Side chains at an antibody interface with ribosomal protein L7AE

The surface this antibody Fv covers joins a helix face carrying both charged and nonpolar side chains, a strand with exposed phenylalanines, and a long loop near the end of the chain. It belongs to L7AE, a protein of the large ribosomal subunit in Bacillota. None of these antibodies has been made or assayed, so every structure and outcome is a computed prediction.

The target sequence: MQKVYNIIGLAQRAGKVSSGVMAAKSSIIRRKACLLVMSNDIAANNKETLVSLCEKKGIPFVFLGNKYELGNCVGKAYRVAITINDRKMAEKILQVAKGMGDEANSMGVFEWPK

The starting antibody: VH: QVQLQESGPGLVKPSETLSLTCTVSGFSISDYNWHWVRQAPGKGLEWLGVIEQSGSTNYNTPFTSRLTISVDTSKNQFSLKLSSVTAADTAVYYCARSNYTILDHWGQGTLVTVSS VL: EIVLTQSPDFQSVTPKEKVTITCRASQSVGQQLHWYQQKPDQSPKLLIKHASILNSGIPSRFSGSGSGTDFTLTINSLEAEDAATYYCQQYARYPLTFGQGTKLEIK

Here is the predicted structure of the unmutated complex.
Amino acid sequence: MQKVYNIIGLAQRAGKVSSGVMAAKSSIIRRKACLLVMSNDIAANNKETLVSLCEKKGIPFVFLGNKYELGNCVGKAYRVAITINDRKMAEKILQVAKGMGDEANSMGVFEWPK
Amino acid sequence: QVQLQESGPGLVKPSETLSLTCTVSGFSISDYNWHWVRQAPGKGLEWLGVIEQSGSTNYNTPFTSRLTISVDTSKNQFSLKLSSVTAADTAVYYCARSNYTILDHWGQGTLVTVSS
Amino acid sequence: EIVLTQSPDFQSVTPKEKVTITCRASQSVGQQLHWYQQKPDQSPKLLIKHASILNSGIPSRFSGSGSGTDFTLTINSLEAEDAATYYCQQYARYPLTFGQGTKLEIK
Repeated sequence: MQKVYNIIGLAQRAGKVSSGVMAAKSSIIRRKACLLVMSNDIAANNKETLVSLCEKKGIPFVFLGNKYELGNCVGKAYRVAITINDRKMAEKILQVAKGMGDEANSMGVFEWPK
Repeated sequence: QVQLQESGPGLVKPSETLSLTCTVSGFSISDYNWHWVRQAPGKGLEWLGVIEQSGSTNYNTPFTSRLTISVDTSKNQFSLKLSSVTAADTAVYYCARSNYTILDHWGQGTLVTVSS
Repeated sequence: EIVLTQSPDFQSVTPKEKVTITCRASQSVGQQLHWYQQKPDQSPKLLIKHASILNSGIPSRFSGSGSGTDFTLTINSLEAEDAATYYCQQYARYPLTFGQGTKLEIK
């Protein structure tokens, strides 16, 4: 978990994060997003909208922590949704999550945006 | 339309190998993850394992020494082999596809009975 | 391994009543939980994905809620066709696991 938050923080400092529901939605629609990260306390309506967009665009997504933990990674009080807009950083986040085994496995099939 | 169809022998003798094939129509087998799930008569669902798009496999702990899942892309099929079966392996066997982490398409299931 | 415990195991229900089925995980699964319906002699059918998202084509009387370890499937105004066995399934960690099932029968 903390290793993933550290990578998200690096992506933020590199200018490769869109943070907030509206910014995440825009990033997914414009195909800038490589990975959607949501907090586990995201409201159901926002979750449904963002997941639907990701499924349509072939963008992978994960659920991590709570809104305060996610916000902290990106220098905000809280955030329920962010996108990682760099393919290598997104791949690393997924690889670390998948490689953590029993703690945070992702099992989806992903095709990266071109 | 997406269809998954299990095929194979309905009767297997104890100690032999249970072998099933799932034939996929409607999309390329190389684009998804493929699962086997079974259900003993009157019992709940039991996940056996998956072969991922990458070719990587993951098997449920009790089956790690007996289970093999493989893909034949030329026939658009994937298969299950379960060695050294006993009566406890009698079940309906389902093949299933996953896109994200959702088993969104299931075969109709095939009953395999392990008996002498 | 994450154990999912459903409650109740069995319930005899009257049409048009509200039905609640719970699923408790032995460890947090976050939002990474699905619900399936299985009618006799049929394959399982996806009802609810990611804890609360209704699958396409599923009647709006079905809903899901919860996060972490405690999850609920709700059927508002039960219909006769809802007599089935319901399973929760987690995808947070390998191995994937299902709850033991909740069988609903019509009174």

Antibody residues carry H: for the heavy chain or L: for the light, while target residues have no prefix. Numbering runs sequentially along each chain and follows no antibody scheme. Each round edits the baseline, the best design so far.

What happens with L:p.Ile53Tyr + L:p.Arg93Asn? In CDR-L2, L:Ile53 rests on Lys47, Glu48 and Val51 of the helix, while L:Arg93 in CDR-L3 lies against Asp102 and hydrogen-bonds to its backbone. The variant comes out far behind in the prediction and cannot be placed reliably on the target. Crowding at the helix or lost reach toward Asp102 could be responsible.

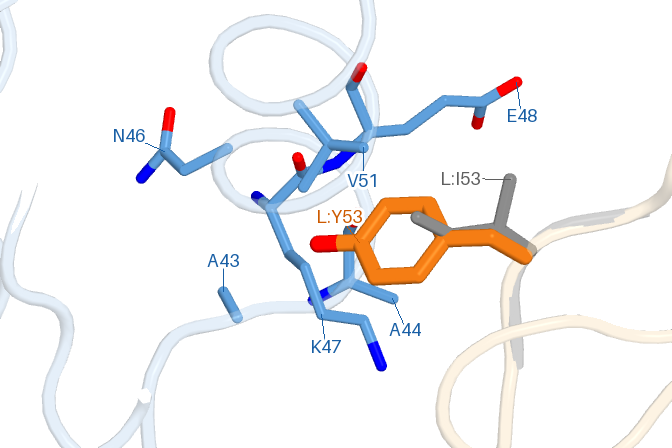
L:p.Ile53Tyr is overlaid on the baseline pose near Lys47, Glu48 and Val51, with the old side chain gray, the new one orange and target residues blue. Each close-up shows one of several predicted models, with close polar atoms joined by dashes; the text counts only contacts that most of the models share.

And L:p.Ile53Phe alone, on that same helix patch? Predicted affinity decreases sharply, again with no dependable pose. Phenylalanine is still hydrophobic, so the patch probably selects for shape, preferring a compact aliphatic group to a ring.

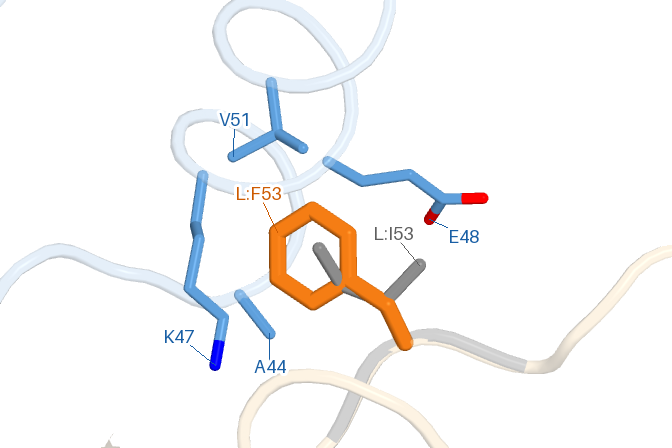
L:p.Ile53Phe is overlaid on the baseline pose beside Ala44, Lys47, Glu48 and Val51.

How does H:p.Glu52Asp + L:p.Gln31Asp fare? H:Glu52 in CDR-H2 forms a salt bridge with Lys98. L:Gln31 in CDR-L1 hydrogen-bonds to Asn40 and Lys47 and leans on Phe63. This is expected to be a much weaker binder, and its placement is uncertain. Aspartate is shorter than either original residue and may leave their partners out of reach.

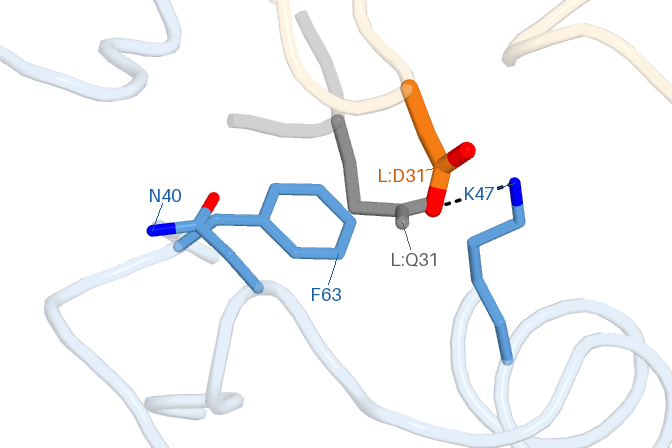
L:p.Gln31Asp is shown with Asn40, Lys47 and Phe63.

What about H:p.Gln53Tyr + L:p.Gln31Val? H:Gln53 in CDR-H2 has no lasting contact, whereas L:Gln31 links Asn40, Lys47 and Phe63. The pair falls far behind in the prediction, without a trustworthy pose. Valine's side chain cannot hydrogen-bond, which is a plausible cause, though the added tyrosine may contribute.

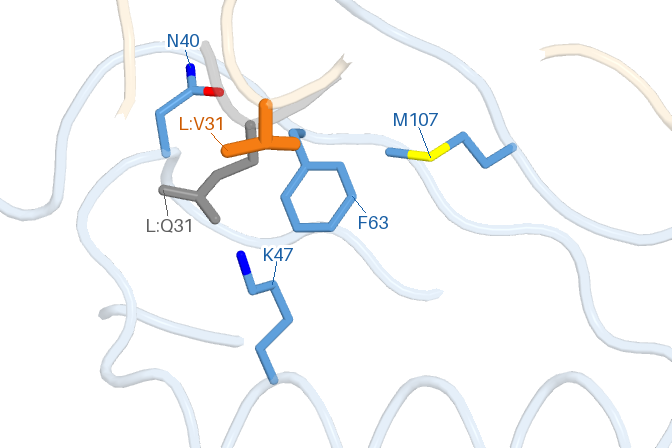
L:p.Gln31Val appears with Asn40, Lys47, Phe63 and Met107.

L:Ser52 in CDR-L2 hydrogen-bonds to Lys47, so what follows from L:p.Ser52Ile? Predicted affinity decreases greatly, and no clear binding arrangement emerges. Isoleucine removes the hydroxyl and puts nonpolar bulk beside a charge, which suggests that this position suits a small polar group.

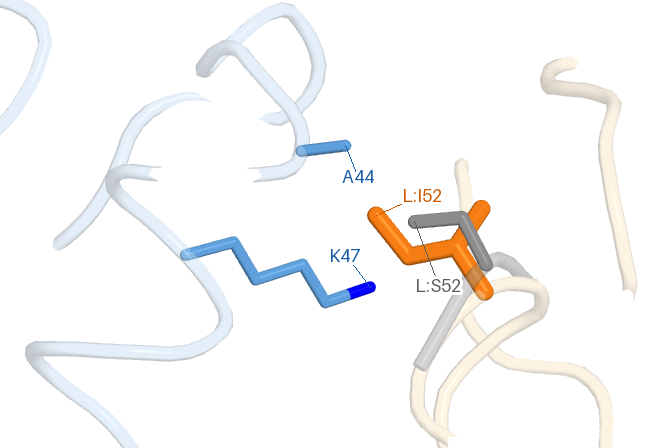
L:p.Ser52Ile is drawn beside Ala44 and Lys47.

Next door, L:Ala51 only grazes Lys47. What does L:p.Ala51Val do? It comes out far ahead in the prediction and becomes the baseline. Valine still just grazes Lys47, while H:Tyr100 in CDR-H3 trades packing against Phe110 for Pro60. These contacts do not explain so large a gain. Perhaps the branched side chain steadies CDR-L2, whose neighboring residues hold the helix.

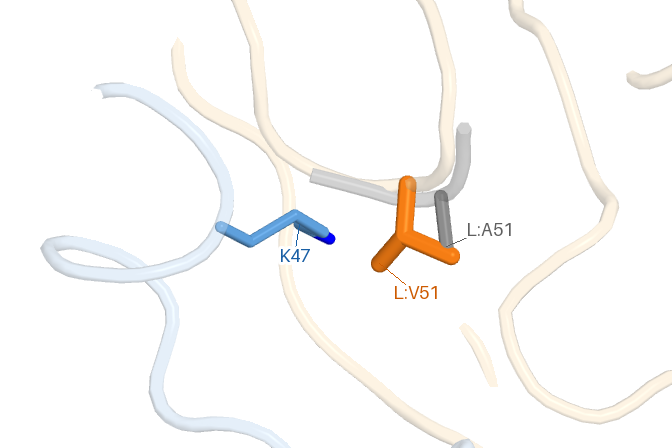
L:p.Ala51Val is shown with Lys47.

With that valine in place, what comes of L:p.Gln31Ser + L:p.Tyr94Asn? L:Gln31 still meets Asn40, Lys47 and Phe63, and L:Tyr94 in CDR-L3 lies against Met107. The result is expected to be a far weaker binder, with its position on the target unresolved. Serine may be too short to replace glutamine, and asparagine would offer methionine less nonpolar surface than a ring does.

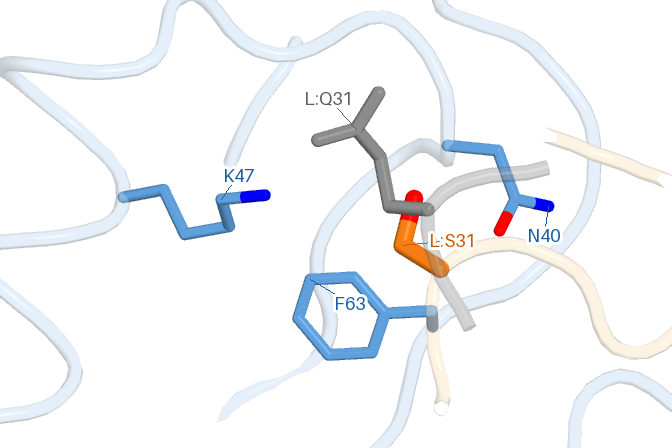
L:p.Gln31Ser appears with Asn40, Lys47 and Phe63.

How does CDR-L2 respond to L:p.His50Val + L:p.Ile53Glu? L:His50 touches Phe61 and Phe63 and hydrogen-bonds through its backbone to Lys47, while L:Ile53 covers its helix patch. Predicted affinity decreases steeply, leaving no reliable pose. Glutamate would bring negative charge near Glu48 and nonpolar Val51, and valine may fit the phenylalanines less well than histidine's ring.

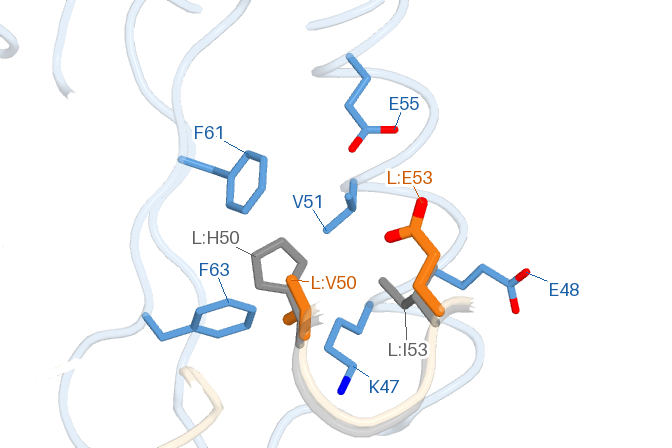
L:p.His50Val + L:p.Ile53Glu is overlaid on the baseline pose among Lys47, Glu48, Val51, Glu55, Phe61 and Phe63.

What of H:p.Asn33Leu + L:p.Ile53Trp? H:Asn33 in CDR-H1 sits against Val109, and L:Ile53 against Lys47, Glu48 and Val51. This round ends far behind in the prediction, with no convincing placement. The leucine's share is unknown, but tryptophan fits the inference that the helix patch prefers a compact aliphatic side chain to rings or charge.

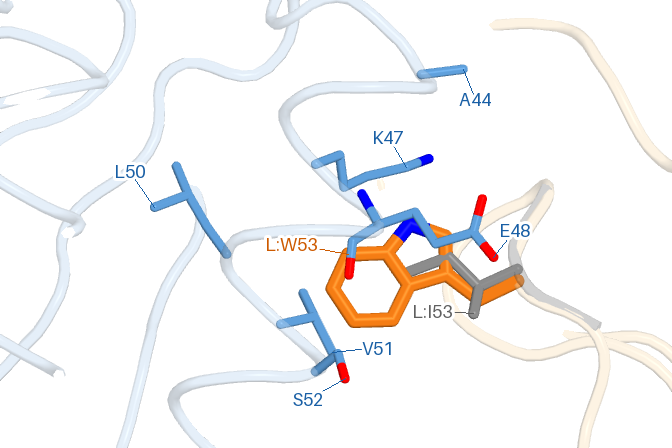
L:p.Ile53Trp is overlaid on the baseline pose near Ala44, Lys47, Glu48 and Val51.

H:Glu52 forms a salt bridge with Lys98, as the framework residue L:Lys49 does with Glu55. Where does H:p.Glu52Tyr + L:p.Lys49Asp lead? It brings a large decrease in predicted affinity and an uncertain pose. Tyrosine removes the charge facing Lys98, and aspartate would set an acid against Glu55, so lost charge pairing is the likely cause, though the edits cannot be weighed separately.

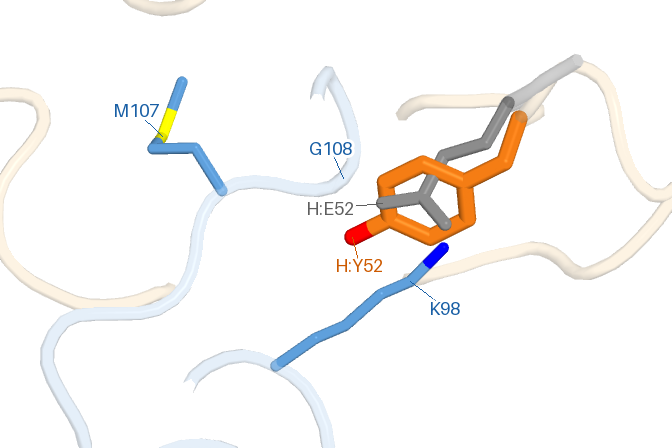
H:p.Glu52Tyr is overlaid on the baseline pose with Lys98, Met107 and Gly108.

What should we expect from H:p.Ser98Pro + L:p.Tyr91Phe? H:Ser98 in CDR-H3 brushes Val109, and L:Tyr91 in CDR-L3 rests on Met107. Predicted affinity is essentially unchanged, so the baseline stays. Proline now meets Gly108 and H:Tyr100 regains Phe110, but the new phenylalanine holds no steady contact and H:Asn33 leaves Val109. Gains and losses along the target's loop may simply cancel.

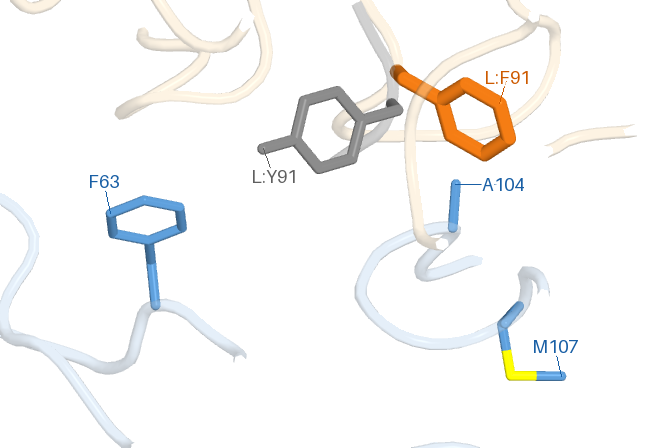
L:p.Tyr91Phe is shown with Phe63, Ala104 and Met107.

And H:p.Ile29Val + L:p.Ala92Gln? H:Ile29 in CDR-H1 has no regular contact with the target, while L:Ala92 in CDR-L3 skims Ala104, Asn105 and Ser106. This is expected to be a stronger binder, and both edits join the baseline. Valine likewise makes no contact, and glutamine skims Glu103, Ala104 and Asn105. H:Asn33 loses Val109, and L:Gln31 loses part of its hold on Asn40. The contacts leave the improvement unexplained.

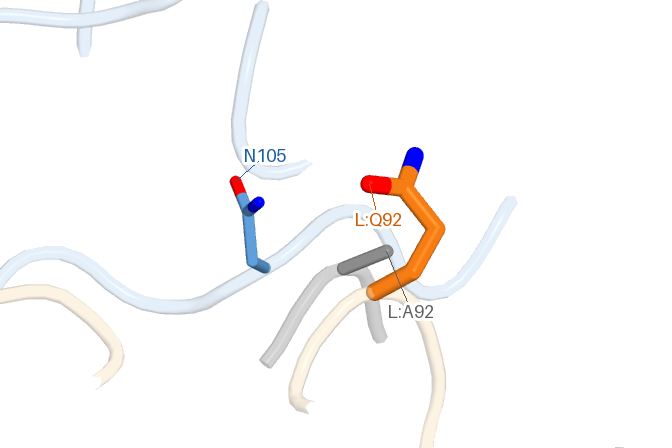
L:p.Ala92Gln is drawn beside Asn105.

What is the effect of H:p.Tyr100Val + L:p.Ser52Asp? In this baseline H:Tyr100 lies along Phe61, Val62 and Phe63 and hydrogen-bonds to the Phe63 backbone, while L:Ser52 bonds to Lys47. The variant comes out far behind in the prediction. Aspartate forms a salt bridge with Lys47, and valine touches Met107 and Phe110 instead of the strand. Losing tyrosine's ring and hydroxyl plausibly outweighs the new bridge, although aspartate may carry its own cost.

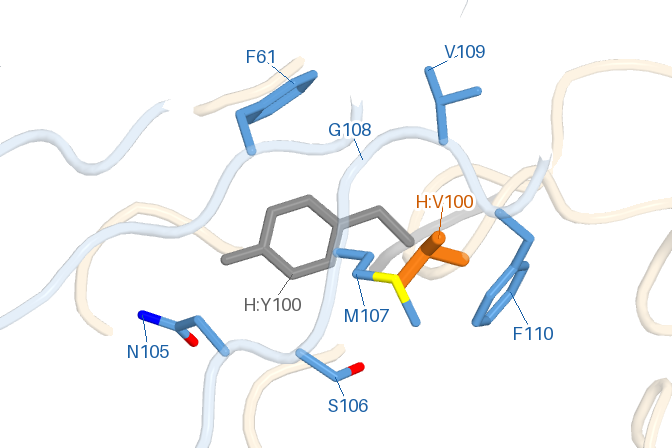
H:p.Tyr100Val appears with Phe61 and the loop from Asn105 to Phe110.

Neither H:Asn58 in CDR-H2 nor H:Ser98 now touches the target consistently, so what does H:p.Asn58Leu + H:p.Ser98Glu do? Predicted affinity decreases. Leucine finds no partner, and glutamate only brushes Val109. The contacts say little here, though an unpaired charge near a nonpolar residue could be unfavorable.

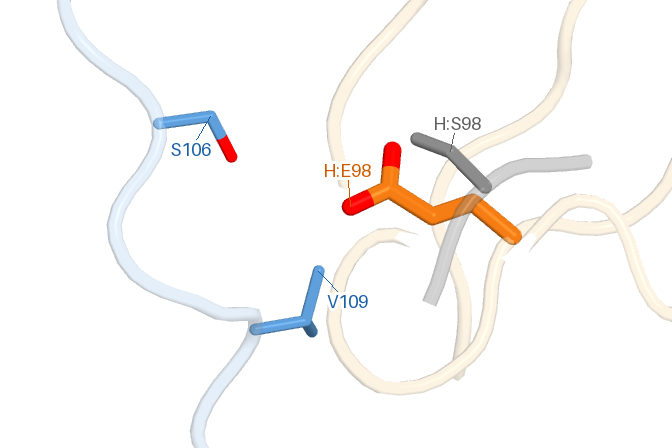
H:p.Ser98Glu is shown with Ser106 and Val109.

How about H:p.Asn99Thr + L:p.Gln32Asn? H:Asn99 in CDR-H3 lightly touches Val109, and L:Gln32 in CDR-L1 just reaches Phe63 and Asn105. The pair comes out ahead in the prediction and is carried forward. Threonine has no persistent contact and asparagine grazes Phe63, but H:Tyr100 gains a hydrogen bond to the Cys54 backbone. Either edit might help indirectly by letting that tyrosine settle better.

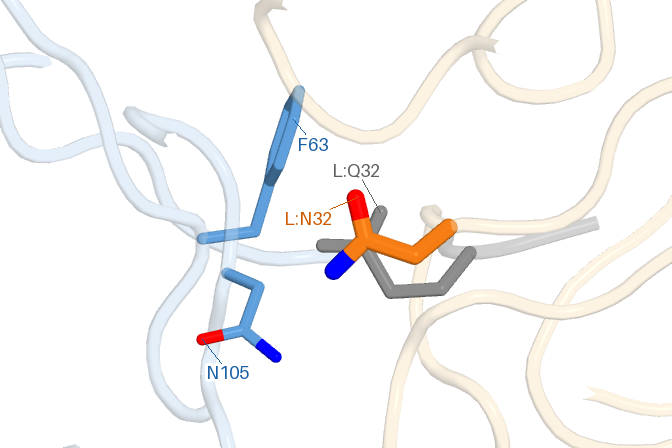
L:p.Gln32Asn is drawn with Phe63 and Asn105.

Given that H:Thr99 has no steady partner, what happens with H:p.Thr99Trp? The variant is expected to be a much weaker binder and is set aside. Tryptophan lies against Pro60, Phe61 and Phe110, and the pose shifts, bringing H:Gln53 onto Val109. H:Tyr100 picks up Met107 but loses Glu55 and its hydrogen bonds to the Cys54 and Ile59 backbones. The large ring apparently wins its contacts by displacing its neighbor.

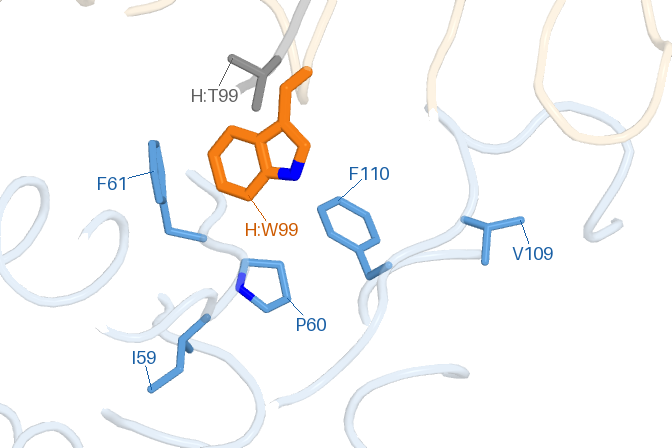
H:p.Thr99Trp appears among Ile59, Pro60, Phe61, Val109 and Phe110.

The best design overall carries H:p.Ile29Val + H:p.Asn99Thr + L:p.Gln32Asn + L:p.Ala51Val + L:p.Ala92Gln. It comes out far ahead of the start in the prediction, with a confidently modelled interface.

Its sequence: VH: QVQLQESGPGLVKPSETLSLTCTVSGFSVSDYNWHWVRQAPGKGLEWLGVIEQSGSTNYNTPFTSRLTISVDTSKNQFSLKLSSVTAADTAVYYCARSTYTILDHWGQGTLVTVSS VL: EIVLTQSPDFQSVTPKEKVTITCRASQSVGQNLHWYQQKPDQSPKLLIKHVSILNSGIPSRFSGSGSGTDFTLTINSLEAEDAATYYCQQYQRYPLTFGQGTKLEIK

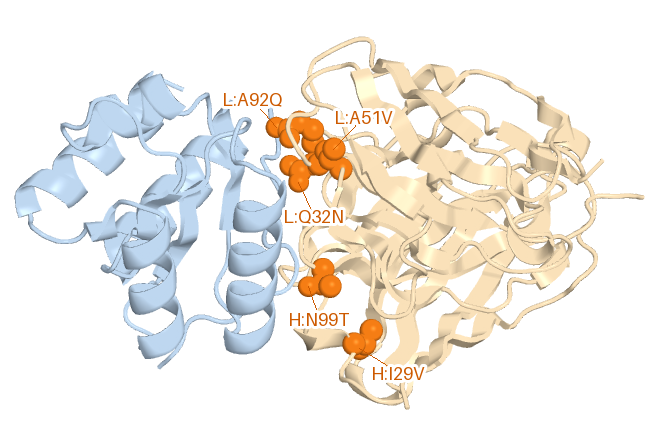
The whole final complex shows the target in pale blue and the antibody in pale orange, with side chains that differ from the start as orange spheres.

So what does this target want from a binder? At the helix, the predictions favor a compact aliphatic side chain, L:Ile53, over Lys47, Glu48 and Val51, and a small polar one, L:Ser52, beside Lys47. Single edits support both choices, as they support valine over alanine at L:51. Toward the strand, the favored design sets the rings of H:Tyr100 and L:His50 against Phe61, with the tyrosine also bonding to the backbone of Cys54 and Ile59. The long, neutral, polar L:Gln31 spans Asn40, Lys47 and Phe63. Opposite charges complete the interface: H:Glu52 with Lys98, L:Lys49 with Glu55 and L:Arg93 with Asp102. The case for the rings, the glutamine and the charges rests on contacts and paired edits, so it is less certain.

The predictions disfavor rings or an acid at L:53, nonpolar bulk at L:52, shorter side chains at L:31, broken charge pairs and a large ring at H:99. They favor keeping the main contact residues while making modest changes at positions that touch the target lightly or not at all.